Biochemist: The target is protein YciN from Erwiniaceae: MSQQQAVNREHLLALAREMIVNHPDYFTGLSVDDVEQKGDVLVFRGNYYLDDQGLATAKSTTVFNVYKALAVNLSARYRLEK

The starting binder is a nanobody: EVQLVESGGGLVQAGGFLRLSCELRGSTSSFYVAAWFRQAPGKEREFVAGMLLSPSYAEFVKGRFTISRDNAKSTVYLQMSSLKPEDTAIYFCARSDAVSVIDNEQVMDYWGRGTQVTVSS

A model of the two together, with the target as the first chain:
Amino acid sequence: MSQQQAVNREHLLALAREMIVNHPDYFTGLSVDDVEQKGDVLVFRGNYYLDDQGLATAKSTTVFNVYKALAVNLSARYRLEK
Amino acid sequence: EVQLVESGGGLVQAGGFLRLSCELRGSTSSFYVAAWFRQAPGKEREFVAGMLLSPSYAEFVKGRFTISRDNAKSTVYLQMSSLKPEDTAIYFCARSDAVSVIDNEQVMDYWGRGTQVTVSS
Repeated sequence: MSQQQAVNREHLLALAREMIVNHPDYFTGLSVDDVEQKGDVLVFRGNYYLDDQGLATAKSTTVFNVYKALAVNLSARYRLEK
Repeated sequence: EVQLVESGGGLVQAGGFLRLSCELRGSTSSFYVAAWFRQAPGKEREFVAGMLLSPSYAEFVKGRFTISRDNAKSTVYLQMSSLKPEDTAIYFCARSDAVSVIDNEQVMDYWGRGTQVTVSS
């Protein structure tokens, strides 16, 4: 298992936002609001762009794929420091 | 309080089929990852299938199982076919509100008590 560097929440969110704006499927408004450590995994949260019925939209699919990429990439190298 | 209740397990002959159900009681949200895990005696619990928008399966499934959900009934299903003795295990329903991760037990927020599936030769 790779050694994960402990970093604070603000630093993780900044790294995530950098990856987001450089993502091929980026759209204006795509971002993250928070990050949480669950076991070995960083979980990013934010606006999922659900409709009024709580159902996924086309933007929701992009958000899910981007947040998955954030989790995979950043969990391999970082963990949230206390 | 969210509660997951599995049903549909039982004893079946090899080559047979079962449909497992998982009712999510006490929740009004339909925005979550639903997953099935299994644990055979003496083995670690392992991912079987999961779903947020589209299904994902462990490699050993090889098209034999289908996960689906009916949000109106707050119910998640696992349709199992071509069952083998090595599928014998306790099957657990799980839910995660961490919607970016689908196949990792560490992120599951809620677990059912499990339902036994036994596949005989």

How does it sit on the target?

Structural biologist: Every structure and outcome here comes from computational prediction, not measurement. Numbering is sequential along each chain, without an antibody scheme.

The binder's CDR1 and CDR2 loops cover a largely hydrophobic patch. Phe31 lies against target Tyr48, Leu50 and Phe64, Leu52 against target Phe64, and Leu53 against target Ala56, Thr61 and Phe64.

In CDR3, Ala98, Val99 and Ser100 meet target Val43, Tyr48 and Tyr67, respectively. Binder Gln106 rests on the target's Gly39–Asp40 loop, and Val107 on target strand residues Lys38 and Val41. The backbone of binder Asp97 hydrogen-bonds to target Arg45, while binder Asp109 forms a salt bridge with target Lys38.

Biochemist: With that binder as the baseline, which way do Leu52→Val and Val107→Arg shift affinity?

Structural biologist: Downward; predicted affinity drops sharply. The edits shorten the side chain against target Phe64 and put a positive charge near target Lys38. Lost packing and repulsion are both plausible, but the variant has no reliable pose to check.

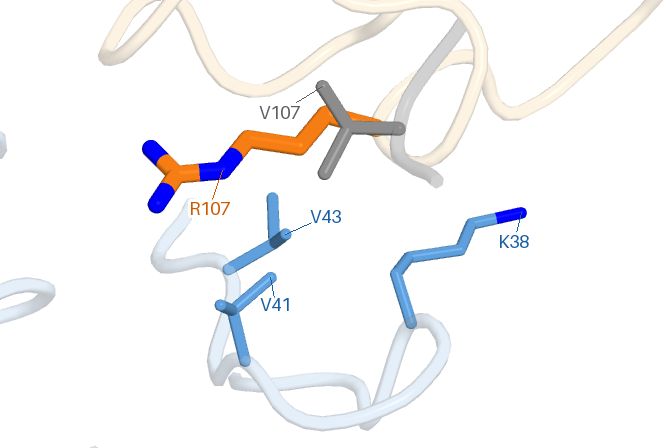
Binder Val107→Arg with target Lys38, Val41 and Val43; close-ups show old side chains in gray, new ones in orange and target residues in blue. Here and below, any dashes link polar atoms that lie close in one sampled model; the discussion ignores those that don't recur across predictions.

Biochemist: Rate Asp97→Val with Val107→Met: helps, hurts or neutral?

Structural biologist: It hurts predicted binding badly, and the binder's placement becomes uncertain. Valine removes a negative charge near target Arg45, while methionine may be too long for the spot beside target Lys38 and Val41.

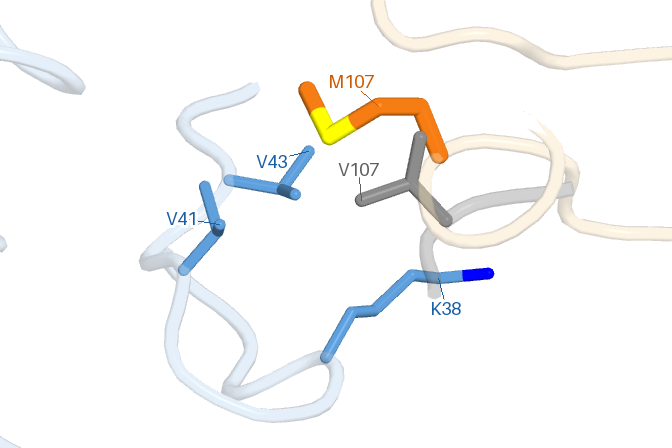
Binder Val107→Met with target Lys38, Val41 and Val43.

Biochemist: Would swapping the baseline for the Asp97→Lys, Asp109→Ala variant improve things?

Structural biologist: No, it is a predicted setback. The new contacts are unclear, but alanine cannot keep the salt bridge to target Lys38, and lysine brings a like charge toward target Arg45. These basic strands probably prefer acidic partners.

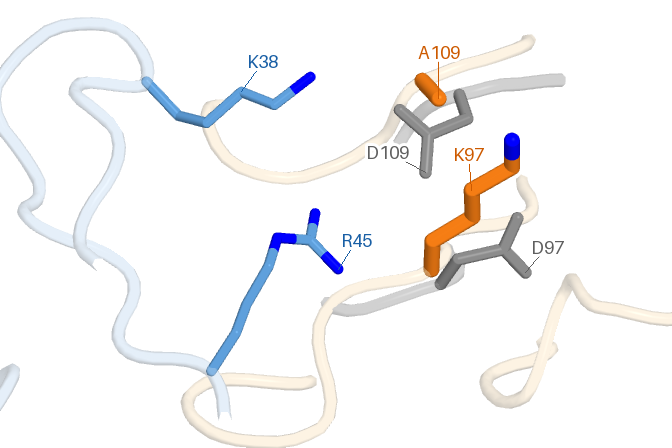
Binder Asp97→Lys and Asp109→Ala with target Lys38 and Arg45.

Biochemist: Is Ser100→Asp with Val101→Ala a gain, a loss or neutral?

Structural biologist: A loss in predicted binding, with no dependable pose. Binder Ser100 sits against target Tyr67, where burying a charge could be costly. Binder Val101 only grazes target Val41 and Ala71, though trimming it may contribute.

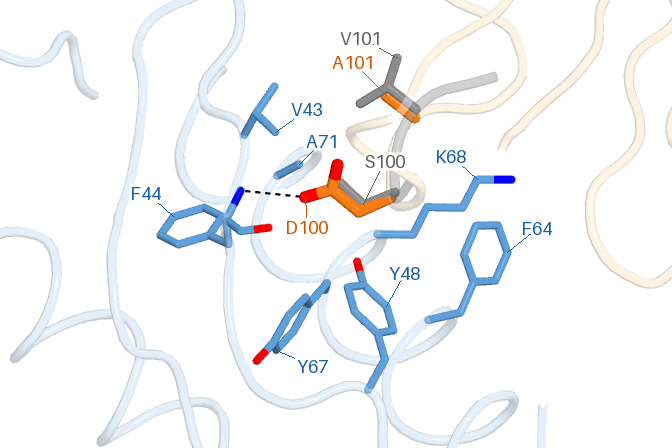
Binder Ser100→Asp and Val101→Ala with target residues including Tyr67, Lys68 and Ala71.

Biochemist: Do Ser30→Gly and Leu53→Ile make the binder stick better?

Structural biologist: No, predicted binding stays roughly level, so the baseline stands. Glycine gives up a faint touch on target Gly54. Isoleucine keeps target Ala56 but leaves Thr61 and Phe64, suggesting that those contacts are dispensable here.

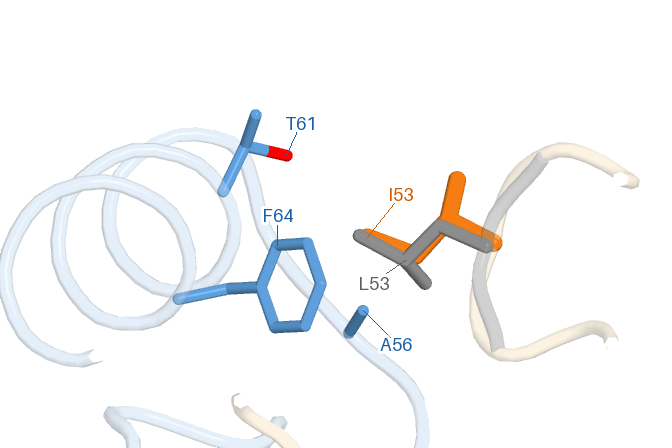
Binder Leu53→Ile with target Ala56, Thr61 and Phe64.

Biochemist: How would you categorise Ser30→Val with Leu53→Ser?

Structural biologist: Affinity-neutral in the prediction, and neither edit is kept. Valine only brushes target Gln53, Gly54 and Leu55. Serine loses leucine's contacts with target Ala56, Thr61 and Phe64, so binder position 53 appears tolerant despite its extensive packing.

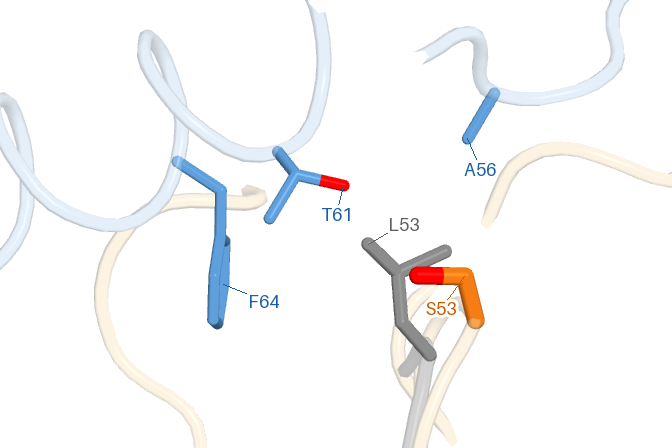
Binder Leu53→Ser with target Ala56, Thr61 and Phe64.

Biochemist: Which way does affinity move with Ser100→Arg and Gln106→Ile?

Structural biologist: Steeply downward, as modelled. Arginine may crowd target Tyr67 or repel target Lys68, while isoleucine removes a polar group beside target Gly39 and Asp40. Without a trustworthy pose, these remain inferences.

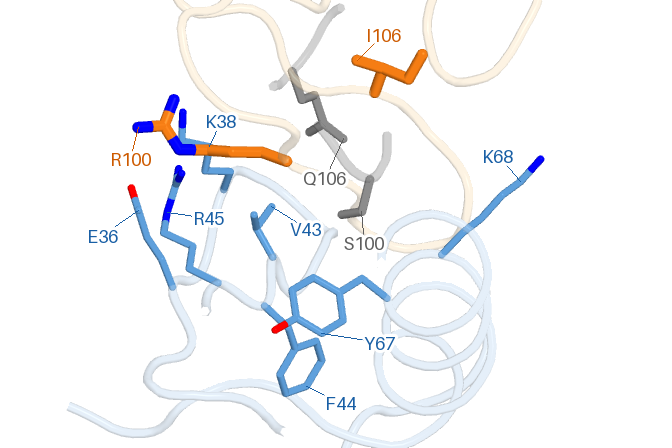
Binder Ser100→Arg and Gln106→Ile, overlaid on the baseline pose, with target residues including Lys38, Tyr67 and Lys68.

Biochemist: Does Leu53→Ile with Val101→Gly help, hurt or do neither?

Structural biologist: It hurts predicted binding and leaves the pose unresolved. Leu53→Ile is tolerated alongside Ser30→Gly, so suspicion falls on binder Gly101. The valine's contact with target Val41 and Ala71 is marginal, but it may help shape CDR3.

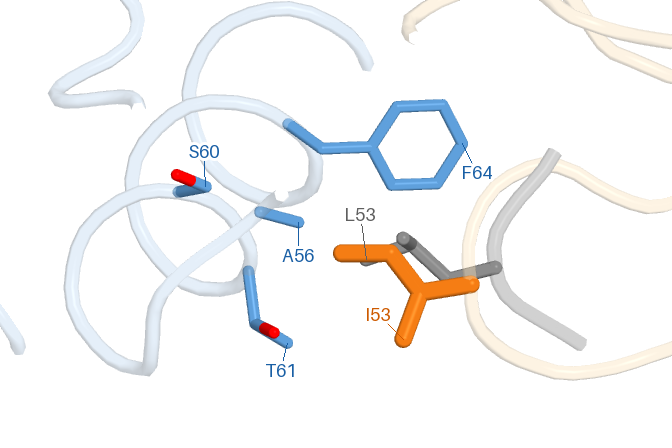
Binder Leu53→Ile with target Ala56, Ser60, Thr61 and Phe64.

Biochemist: Would Asp97→Glu with Gln106→Tyr improve on the baseline?

Structural biologist: No, a large setback is predicted, with no clear placement. Glutamate keeps the charge near target Arg45 but reaches farther, and tyrosine may be too bulky for the target's Gly39–Asp40 loop. This trial cannot separate the two.

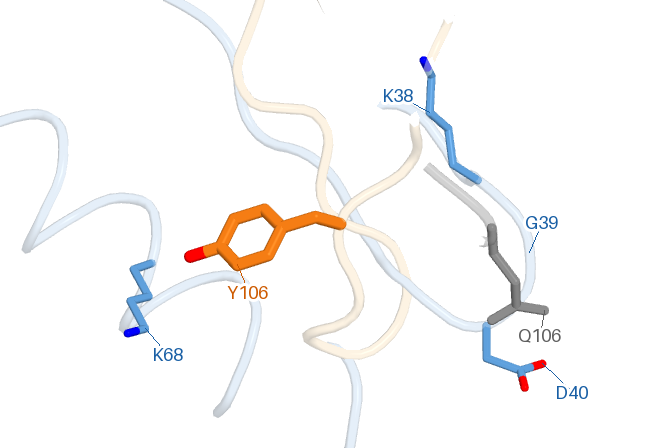
Binder Gln106→Tyr, overlaid on the baseline pose, with target Lys38, Gly39, Asp40 and Lys68.

Biochemist: Label Val33→Thr with Leu53→Ile: gain, loss or neutral?

Structural biologist: A gain in predicted binding, and both edits enter the baseline. Binder residue 33 has no consistent target contact before or after, while Ile53 keeps target Ala56 and Phe64 but leaves Thr61.

Elsewhere, binder Asp97 gains salt bridges to target Lys38 and Arg45. Binder Ser96 now hydrogen-bonds to that lysine, though binder Val107 stops packing against it. Threonine may reposition CDR3 indirectly, but neither edit is tested alone.

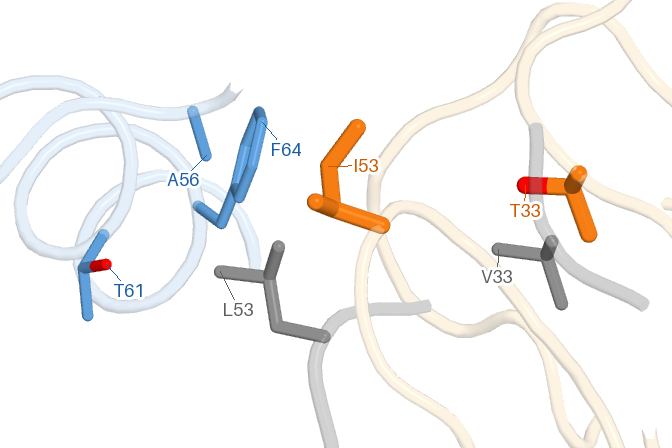
Binder Leu53→Ile and Val33→Thr with target Ala56, Thr61 and Phe64.

Biochemist: Does the binder hold on better with Val101→Ile and Val107→Tyr?

Structural biologist: No, predicted binding is much worse, and no convincing pose emerges. Both baseline valines lean on target Val41, and the backbone of binder Val107 hydrogen-bonds to target Lys38. Larger side chains may prevent that close approach.

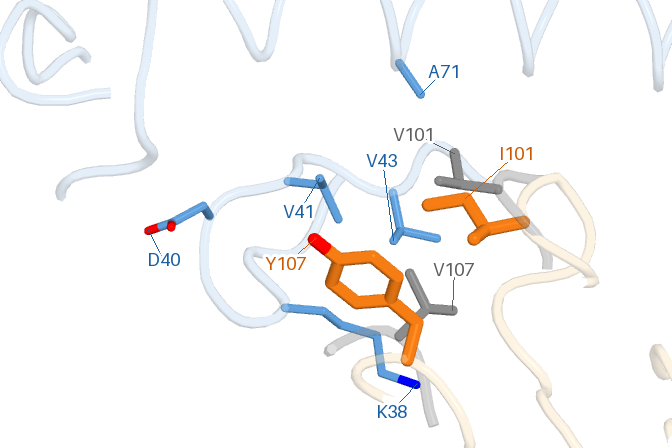
Binder Val107→Tyr and Val101→Ile with target residues including Lys38, Val41 and Val43.

Biochemist: Categorise Ala98→Pro with Ser100→Gly: enhancing, reducing or neutral?

Structural biologist: Affinity-enhancing by prediction, so both join the baseline. Binder residue 98 switches from target Val43 to Tyr48. Where serine rests against target Tyr67 and Lys68, glycine only skims them, along with target Phe44, Tyr48 and Phe64.

Binder Leu52 gains target Tyr48, binder Val99 gains target Val43, and binder Ile53 trades target Phe64 for Ser60. Target Lys38 loses its bonds to binder Ser96 and Asp97. Proline restricts the backbone and glycine permits unusual turns, so together they may seat the loop better.

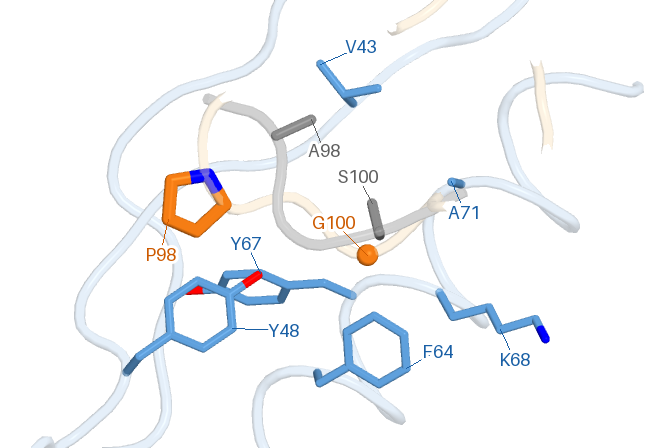
Binder Ser100→Gly and Ala98→Pro with target residues including Val43, Tyr48 and Tyr67.

Biochemist: In which direction do Phe31→Trp and Asp97→Glu take affinity?

Structural biologist: Downward; it is expected to drop. Yet tryptophan still meets target Tyr48 and Leu50, and glutamate retains the salt bridge to target Arg45. The contacts don't explain this result.

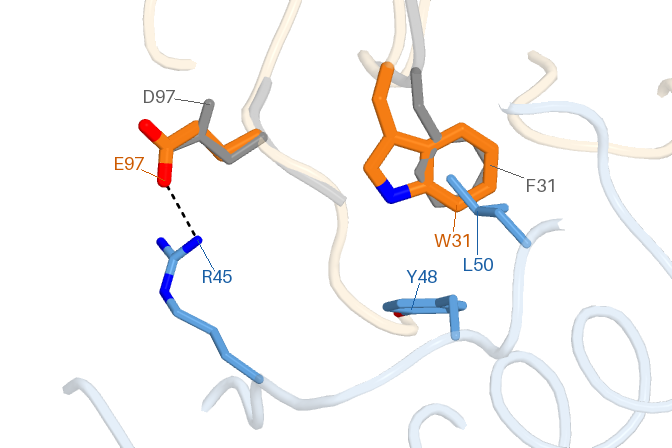
Binder Phe31→Trp and Asp97→Glu with target Arg45, Tyr48 and Leu50.

Biochemist: How do you rate Phe31→Trp with Ile102→Val?

Structural biologist: It hurts computed binding greatly. Tryptophan keeps target Tyr48 and Leu50 and adds Ala56, but binder Leu52 loses target Tyr48. Valine, like isoleucine, touches target Phe64. The larger ring may displace its neighbour, or valine may fill its space less well.

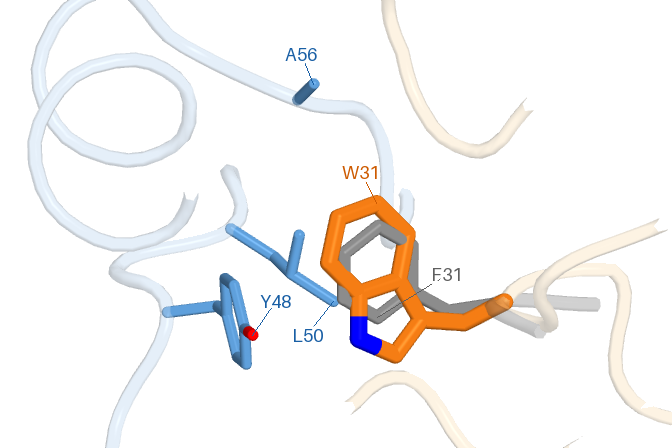
Binder Phe31→Trp with target Tyr48, Leu50 and Ala56.

Biochemist: Would switching to Val99→Glu with Gly100→Gln be an improvement?

Structural biologist: No, a major predicted setback. Valine lies against target Val43 and Arg45; glutamate keeps the former and forms salt bridges with target Lys38 and Arg45. Glutamine hydrogen-bonds to target Tyr48 and the Phe44 backbone, and presses against target Tyr67 and Lys68.

However, binder Asp97 loses target Arg45, binder Ile102 loses target Phe64, and binder Gln106 stops packing against target Asp40. The new bonds may not repay those losses and the cost of stripping water from polar groups.

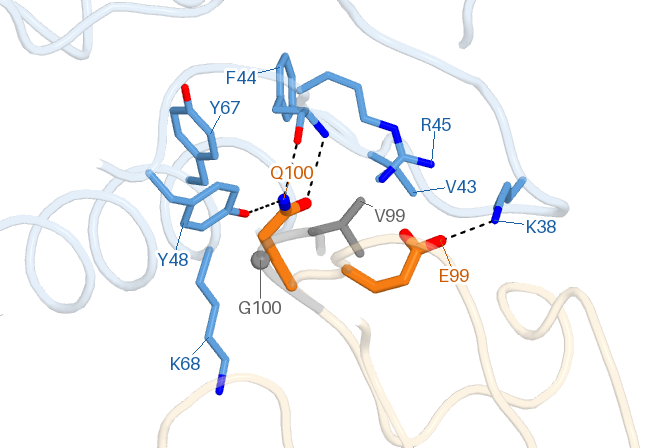
Binder Gly100→Gln and Val99→Glu with target residues including Lys38, Phe44, Arg45 and Tyr48.

Biochemist: What label fits Phe31→Ile with Ile53→Met?

Structural biologist: A large loss in modelled binding. Binder residue 31 keeps target Leu50 but loses Tyr48, and residue 53 exchanges target Ser60 for Phe64. Binder Leu52, Val99 and Ile102 also lose target Tyr48, Arg45 and Phe64, respectively. Gains such as binder Ser30's hydrogen bond to the target Gly54 backbone don't compensate. The phenyl ring may organise this patch, though methionine could share responsibility.

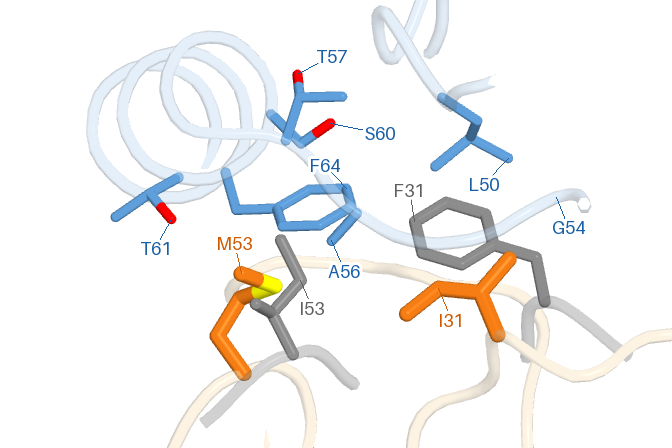
Binder Ile53→Met and Phe31→Ile with target residues including Leu50, Ala56, Ser60 and Phe64.

Biochemist: Do Leu52→Gly and Ile53→Leu tighten binding?

Structural biologist: No, predicted binding is far weaker. Glycine gives up packing against target Tyr48 and scarcely reaches Phe64. Binder residue 53 moves from target Ala56 and Ser60 to Thr61 and Phe64, while CDR3 loses packing against target Arg45 and Asp40. Given the earlier tolerance at position 53, removing binder Leu52 is the likelier cause.

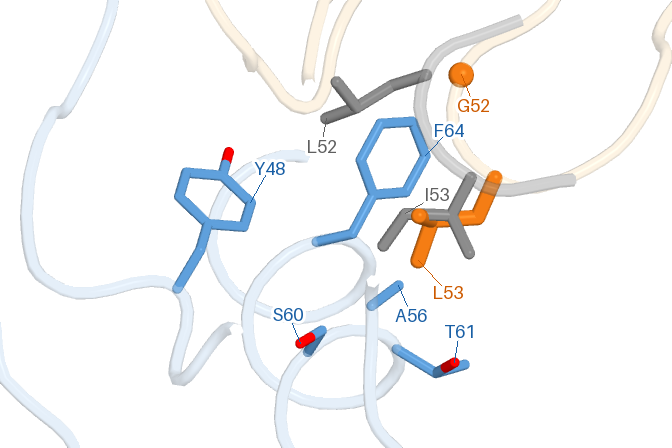
Binder Ile53→Leu and Leu52→Gly with target residues including Tyr48, Ala56 and Phe64.

Biochemist: Which design is best overall?

Structural biologist: The one carrying Val33→Thr, Leu53→Ile, Ala98→Pro and Ser100→Gly: EVQLVESGGGLVQAGGFLRLSCELRGSTSSFYTAAWFRQAPGKEREFVAGMLISPSYAEFVKGRFTISRDNAKSTVYLQMSSLKPEDTAIYFCARSDPVGVIDNEQVMDYWGRGTQVTVSS

It is predicted to bind far better than the start, with a confidently modelled interface.

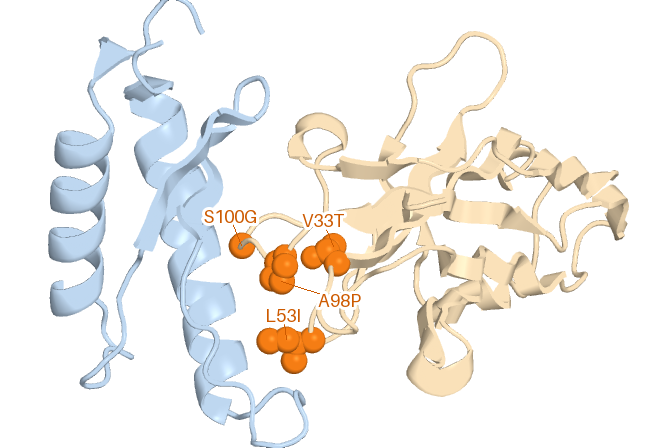
The final complex, with the target pale blue, the binder pale orange and side chains that differ from the start as orange spheres.

Biochemist: So what does this target want from a binder?

Structural biologist: The predictions favor closely fitted hydrophobic cover over target Tyr48, Leu50 and Phe64, supplied by binder Phe31, Leu52, Pro98 and Ile102. Along the target's strands they favor compact valines at binder positions 99 and 107, with binder Asp97 and Asp109 pairing with target Arg45 and Lys38. Binder Gln106 adds a hydrogen bond to the target Asp40 backbone. The binder pairs Pro98 with Gly100 and Thr33 with Ile53 are best kept together.

Because the edits come in pairs, single-position lessons are inferences. Still, the predictions argue against enlarging binder residues 100 or 107, replacing Phe31 or Gln106, trimming Leu52 or Val101, or altering the interface aspartates. They also disfavor adding contacts at the expense of the existing fit around target Arg45, Tyr48 and Phe64.